Engineer: The target is a lipoprotein SmpA/OmlA domain-containing protein from Bacteroidota: MPCSNRKNILRHLRSLPVVFQLSIVLFSLISCNRKINFEKNKWDETTDPVFPSVYRPQMLEDLTTNHKLIGLSYKELVNFLGSPDYKELNSIVYNIVVDYGSDIDPVYYKKMEFSYSKDSVITSFRIMEWKK

The starting antibody Fv, with VH and VL each numbered sequentially, is: VH: QVQLVQSGAEVKKPGSSVKVSCKASGGTFSNSVVSWVRQAPGQGLEYLGYIDDAGIEINYNEKFKGRVTITADKSTSTAYMELSSLRSEDTAVYYCAREDFSFGSSGFGFDVWGQGTMVTVSS VL: DVVMTQSPLSLPVTLGQPASISCRSSQSLVDLNGDSSLNWFQQRPGQSPRRLIYKGSNRASGVPDRFSGSGSGTDFTLKISRVEAEDVGVYYCMQYVKDQETFGQGTKLEIK

Analyst: All structures here, and all gains or losses in binding, are computed rather than measured.

Engineer: Is the antibody a worse binder after VH A54→L?

Analyst: Yes, it is predicted to bind worse. This CDR-H2 alanine only grazes target K87. Leucine may be too bulky in this arrangement, but no reliable bound structure emerges to show it.

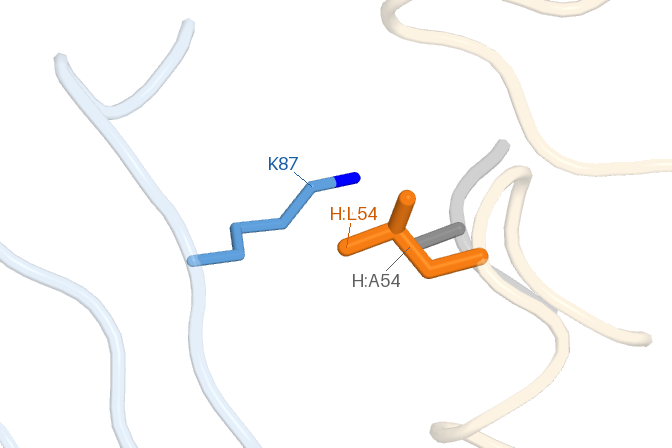
VH A54→L near target K87, with the old side chain gray, the new one orange and target residues blue. Dashes in these pictures mark polar contacts in a single prediction; the text follows the consensus of the predictions, so the two can differ.

Engineer: Is complex formation favoured or disfavoured by VH F108→G with VL D99→T?

Analyst: Strongly disfavoured, by prediction. In the parent, VH F108 in CDR-H3 lies against target K75, V78 and N79, while VL D99 in CDR-L3 hydrogen-bonds to target S73. Glycine has no side chain to replace the ring, and threonine may miss the bond, though the new contacts are uncertain.

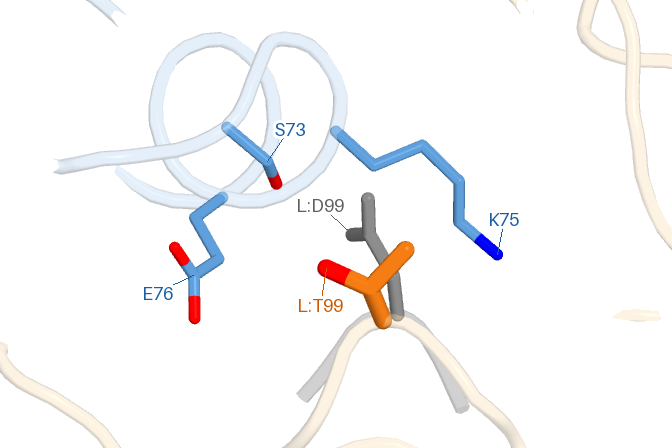
VL D99→T, overlaid on the parent's pose, with target S73, K75 and E76.

Engineer: What's the binding outcome of VL D99→T alone?

Analyst: A predicted reduction. The geometry is unresolved, but threonine's short, branched side chain may not reach target S73 as aspartate does. The loss is smaller than with both changes, suggesting that VH F108→G does additional harm.

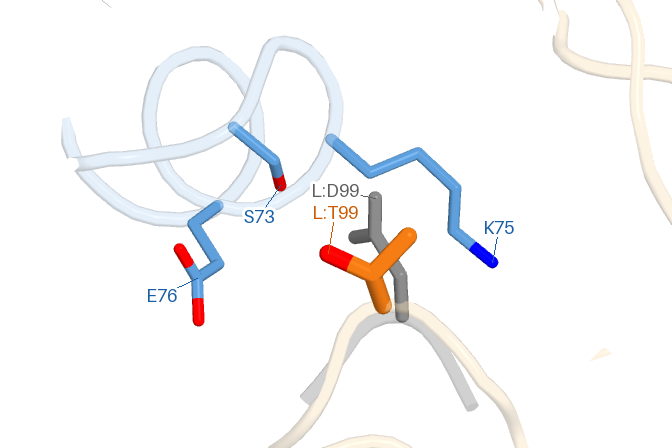
VL D99→T alone, overlaid on the parent's pose, with target S73, K75 and E76.

Engineer: Is the VL V97→L design expected to keep, gain or lose binding?

Analyst: It is expected to lose binding. This CDR-L3 valine just brushes target E76, and the leucine design cannot be placed reliably. So faint a contact doesn't explain the loss. The starting design remains the parent.

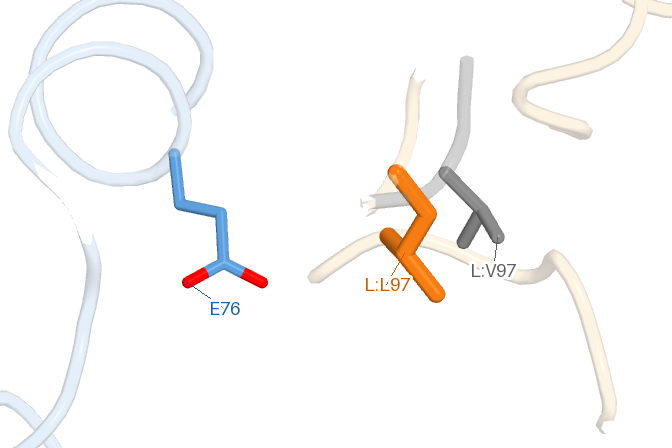
VL V97→L beside target E76.

Engineer: Rate VH D52→F: helps, hurts or neutral?

Analyst: It helps predicted binding greatly, and this design becomes the parent. The CDR-H2 aspartate rests against target Y74 and forms a salt bridge with K87. Phenylalanine gives up that bridge and covers target Y74, K75 and V78, whose aromatic ring, lysine stem and methyl groups probably suit a nonpolar partner.

The antibody also shifts. VH N31 gains a hydrogen bond to target K87, and VH D53 now packs against and hydrogen-bonds to target Y74. VH E57 loses its contacts with target Y116 and its hydrogen bond to S120.

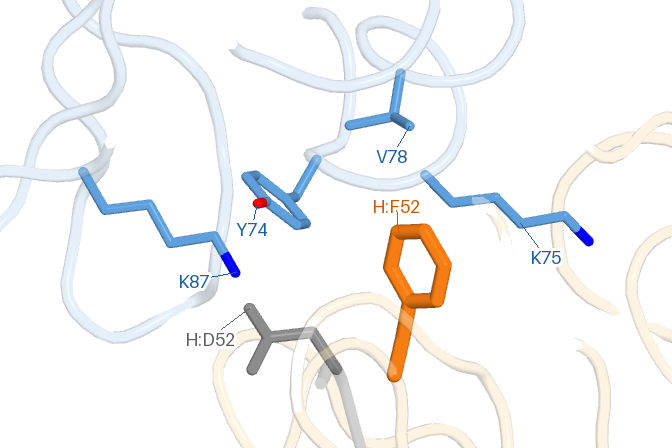
VH D52→F with target Y74, K75, V78 and K87.

Engineer: Does VH Y50→E make a worse binder than this new parent?

Analyst: Yes, far worse in the prediction. The CDR-H2 tyrosine lies against target K75. Glutamate could in principle pair with lysine, but no dependable complex appears. I infer that this position needs a broad packing surface more than an opposite charge.

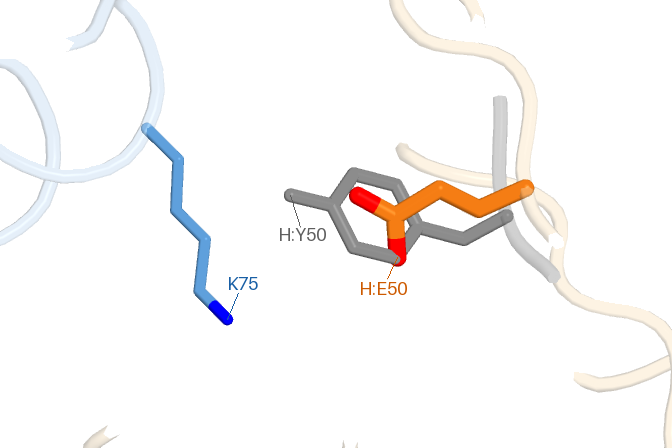
VH Y50→E, overlaid on the parent's pose, with target K75.

Engineer: Do VH F52→S and VL Y96→W together favour or disfavour the complex?

Analyst: They are predicted to disfavour it. Serine keeps contact with target Y74 but loses K75 and V78. In CDR-L3, tryptophan trades tyrosine's marginal contact with target K75 for packing against N79. VH I56 also meets target K87, and VL D99 comes close to the similarly charged target E76. Lost packing and repulsion could both contribute, and the two changes can't be separated.

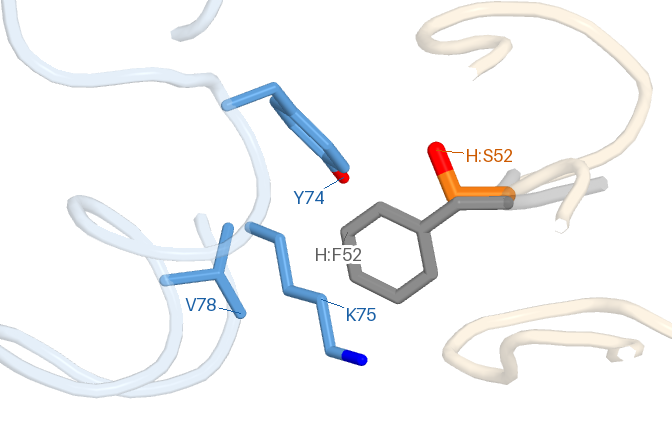
VH F52→S with target Y74, K75 and V78.

Engineer: What happens to binding with VH F52→Y plus VH S102→V?

Analyst: A computed reduction. Tyrosine sits against target Y74 and K87, leaving K75 and V78, perhaps because its hydroxyl prefers polar surroundings. In CDR-H3, serine's faint contact with target S83 gives way to a valine with no stable partner. VH D53 and VH I56 lose target Y74, and new contacts elsewhere, including a hydrogen bond from VH N31 to target S83, apparently don't compensate. Either change could be responsible.

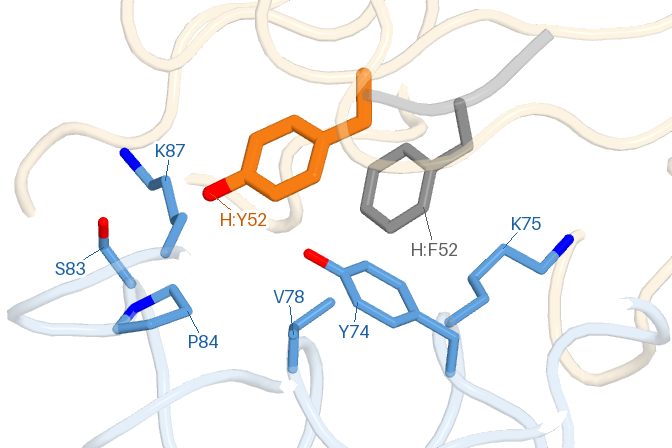
VH F52→Y with target residues including Y74, K75, V78 and K87.

Engineer: Should I expect VH S32→Y to keep, gain or lose binding?

Analyst: Expect a large loss. This CDR-H1 serine has no lasting contact with the target, and the tyrosine design has no trustworthy placement, so contacts don't explain it. The large ring might disturb neighbouring antibody loops.

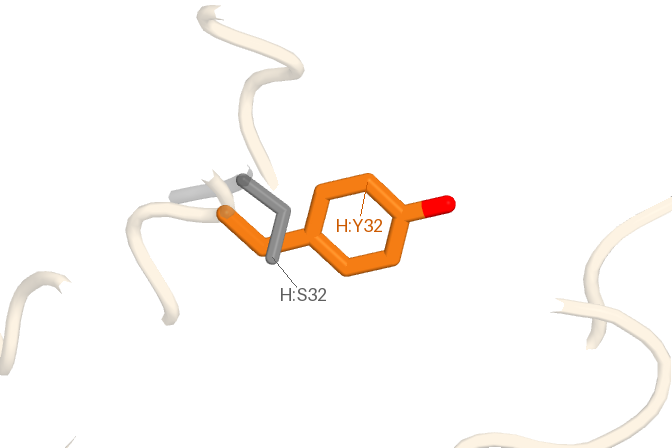
VH S32→Y, overlaid on the parent's pose, with no target residue close enough to draw.

Engineer: Does VH A54→L with VH F108→H help, hurt or make no difference?

Analyst: It helps in the prediction, so both changes join VH F52 in the parent. VH position 54 has no steady target contact before or after, and histidine gives up the phenylalanine's remaining contact, with target K75. That lysine instead gains packing from VH V33 and VH F101, and recovers a salt bridge with VH E99 seen in the starting design.

The benefit therefore looks indirect, with neighbours settling around the lysine. Neither change can take the credit alone, and the leucine's earlier loss suggests its effect depends on context.

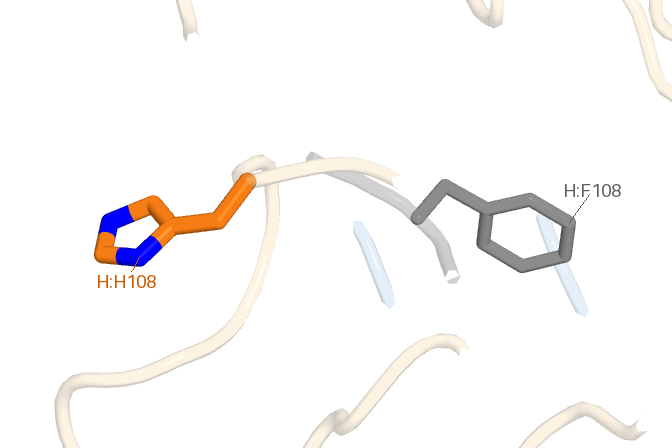
VH F108→H, with the old binder overlaid on the new pose and no target residue close enough to draw.

Engineer: Is binding worse than the parent's after VH Y50→G and VH E57→Q?

Analyst: Yes, modelled binding is far worse. Glycine removes the ring lying against target K75. The parent's VH E57, also in CDR-H2, contacts target Y74 and S120 and hydrogen-bonds to the K75 backbone. Glutamine might preserve that, but the structure is too uncertain to tell. Both designs that remove VH Y50 fare badly.

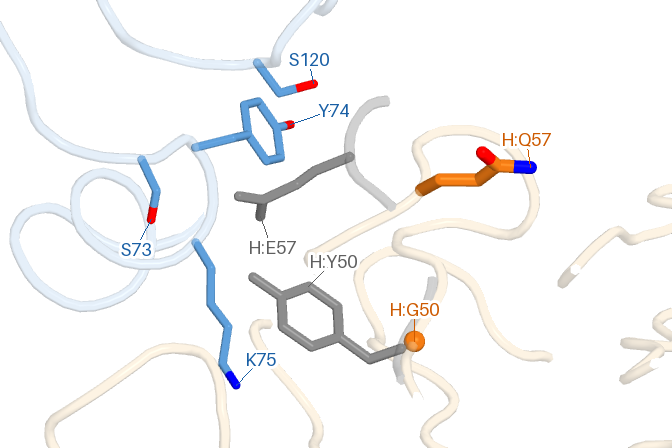
VH Y50→G and VH E57→Q, overlaid on the parent's pose, with target S73, Y74, K75 and S120.

Engineer: Is the complex favoured or disfavoured by VH S32→T with VH F52→D?

Analyst: Heavily disfavoured, as computed. Aspartate puts a charge back where the ring covers target Y74, K75 and V78, and threonine adds a methyl group at a position without steady target contact. No convincing pose results. Losing the ring is a plausible cause, though threonine may contribute.

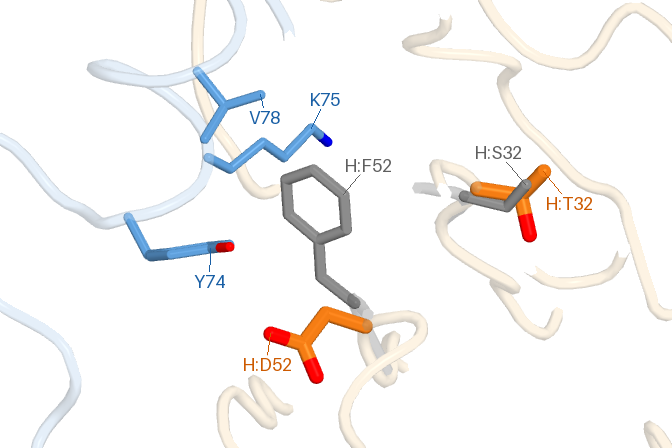
VH F52→D and VH S32→T, overlaid on the parent's pose, with target Y74, K75 and V78.

Engineer: What's the outcome of VH D53→W with VL D99→W?

Analyst: A large reduction in predicted binding. In the parent, VH D53 in CDR-H2 hydrogen-bonds to target Y74 and forms a salt bridge with K87. VL D99 hydrogen-bonds to target S73 and has a backbone hydrogen bond with K75. The new contacts are unknown, but bulky tryptophans probably disrupt these polar links, outweighing any relief of repulsion from target E76.

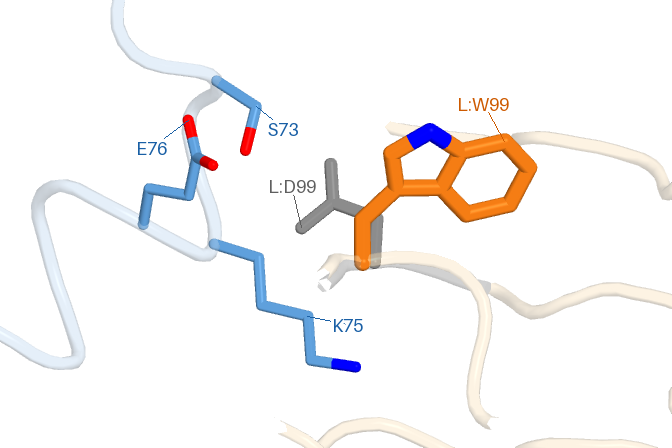
VL D99→W, overlaid on the parent's pose, with target S73, K75 and E76.

Engineer: Is a design with VH F52→E and VL L32→W likely to keep, gain or lose binding?

Analyst: It is expected to lose a great deal. Glutamate brings charge to the patch that phenylalanine covers. VL L32 in CDR-L1 nestles against target L72 and F80, where tryptophan may be too large. Without a credible bound structure, both explanations remain inferences.

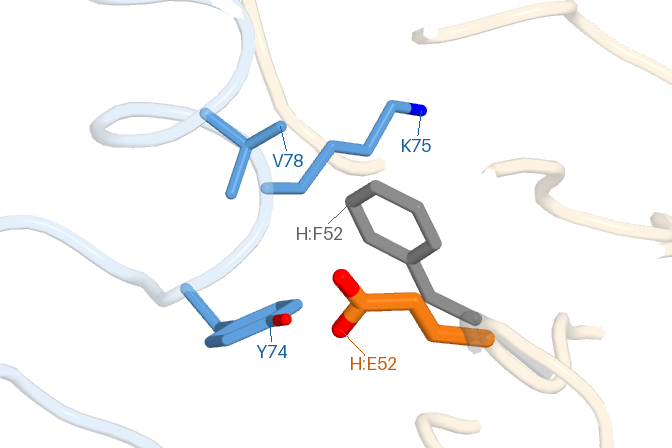
VH F52→E, overlaid on the parent's pose, with target Y74, K75 and V78.

Engineer: How do you rate VH S102→H with VH S106→E: helpful, harmful or neutral?

Analyst: Harmful to predicted binding. Both sit in CDR-H3. Histidine only skims target S83, as serine does. VH S106 hydrogen-bonds to target K40, whereas glutamate finds no steady partner despite its complementary charge. Losing that bond may outweigh a new contact between VH F103 and target T46.

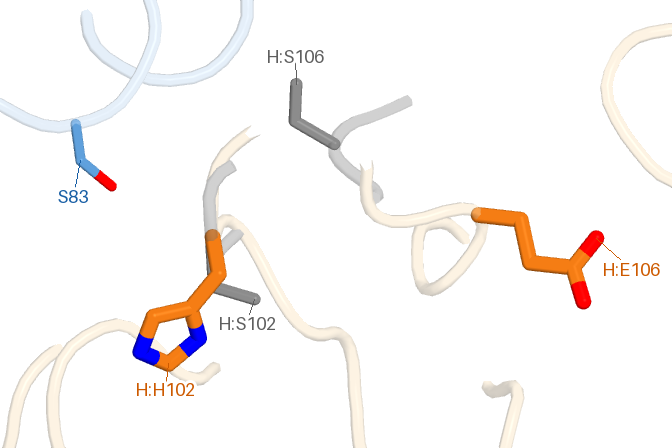
VH S102→H and VH S106→E near target S83, with the old binder overlaid on the new pose.

Engineer: Is the antibody a worse binder after VH F52→D and VL L32→M?

Analyst: Yes, it is predicted to be far worse. The ring against target Y74, K75 and V78 is gone again, and the design cannot be positioned with confidence. Methionine keeps a hydrophobic side chain available for target L72 and F80, so I suspect the aspartate more, though its effect isn't isolated here.

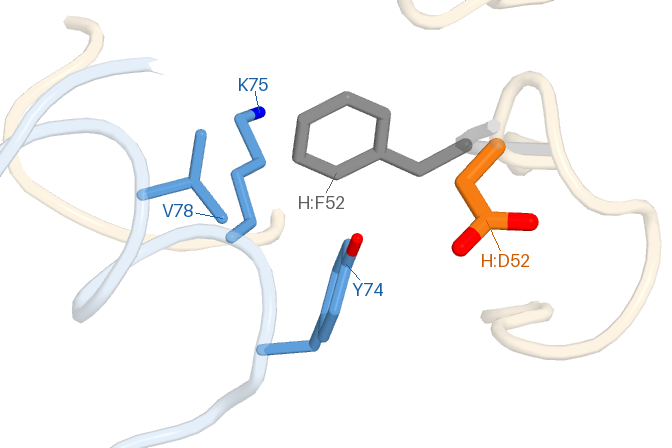
VH F52→D, overlaid on the parent's pose, with target Y74, K75 and V78.

Engineer: Which design is best overall?

Analyst: The one carrying VH D52→F, VH A54→L and VH F108→H, predicted to bind far better than the start: VH: QVQLVQSGAEVKKPGSSVKVSCKASGGTFSNSVVSWVRQAPGQGLEYLGYIFDLGIEINYNEKFKGRVTITADKSTSTAYMELSSLRSEDTAVYYCAREDFSFGSSGHGFDVWGQGTMVTVSS VL: DVVMTQSPLSLPVTLGQPASISCRSSQSLVDLNGDSSLNWFQQRPGQSPRRLIYKGSNRASGVPDRFSGSGSGTDFTLKISRVEAEDVGVYYCMQYVKDQETFGQGTKLEIK

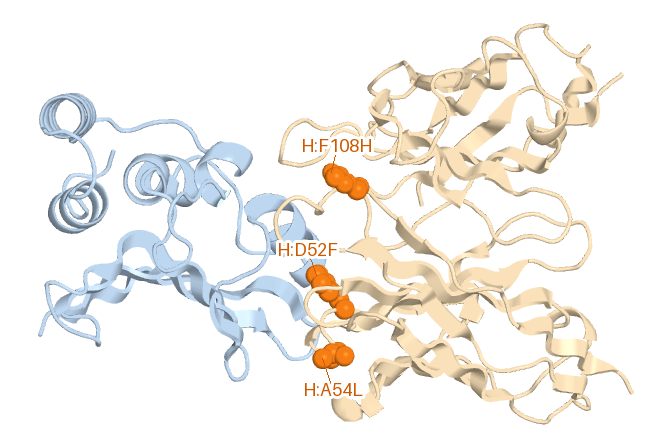
The final complex, with the target pale blue, the binder pale orange and side chains that differ from the start as orange spheres.

Engineer: What does this target want from a binder?

Analyst: The predictions favour nonpolar packing over target Y74, K75 and V78, best supplied here by phenylalanine at VH 52. Target K75 is central, with VH V33, VH Y50 and VH F101 also packed against it while VH E99 and VL E101 pair with its charge.

Around that core, they favour compact polar side chains: VH D53 for target Y74 and K87, VL D99 for target S73, and VH S106 for target K40. VL L32 supplies a hydrophobic partner for target L72 and F80.

They disfavour removing the VH Y50 ring, putting tyrosine at VH 32 or leucine at VL 97, and replacing VL D99. Designs with serine, tyrosine or an acid at VH 52 also trail their phenylalanine counterparts, although most carry a second change. Finally, they give no support to adding an acid merely because a target lysine is near, especially at the cost of existing packing or a hydrogen bond.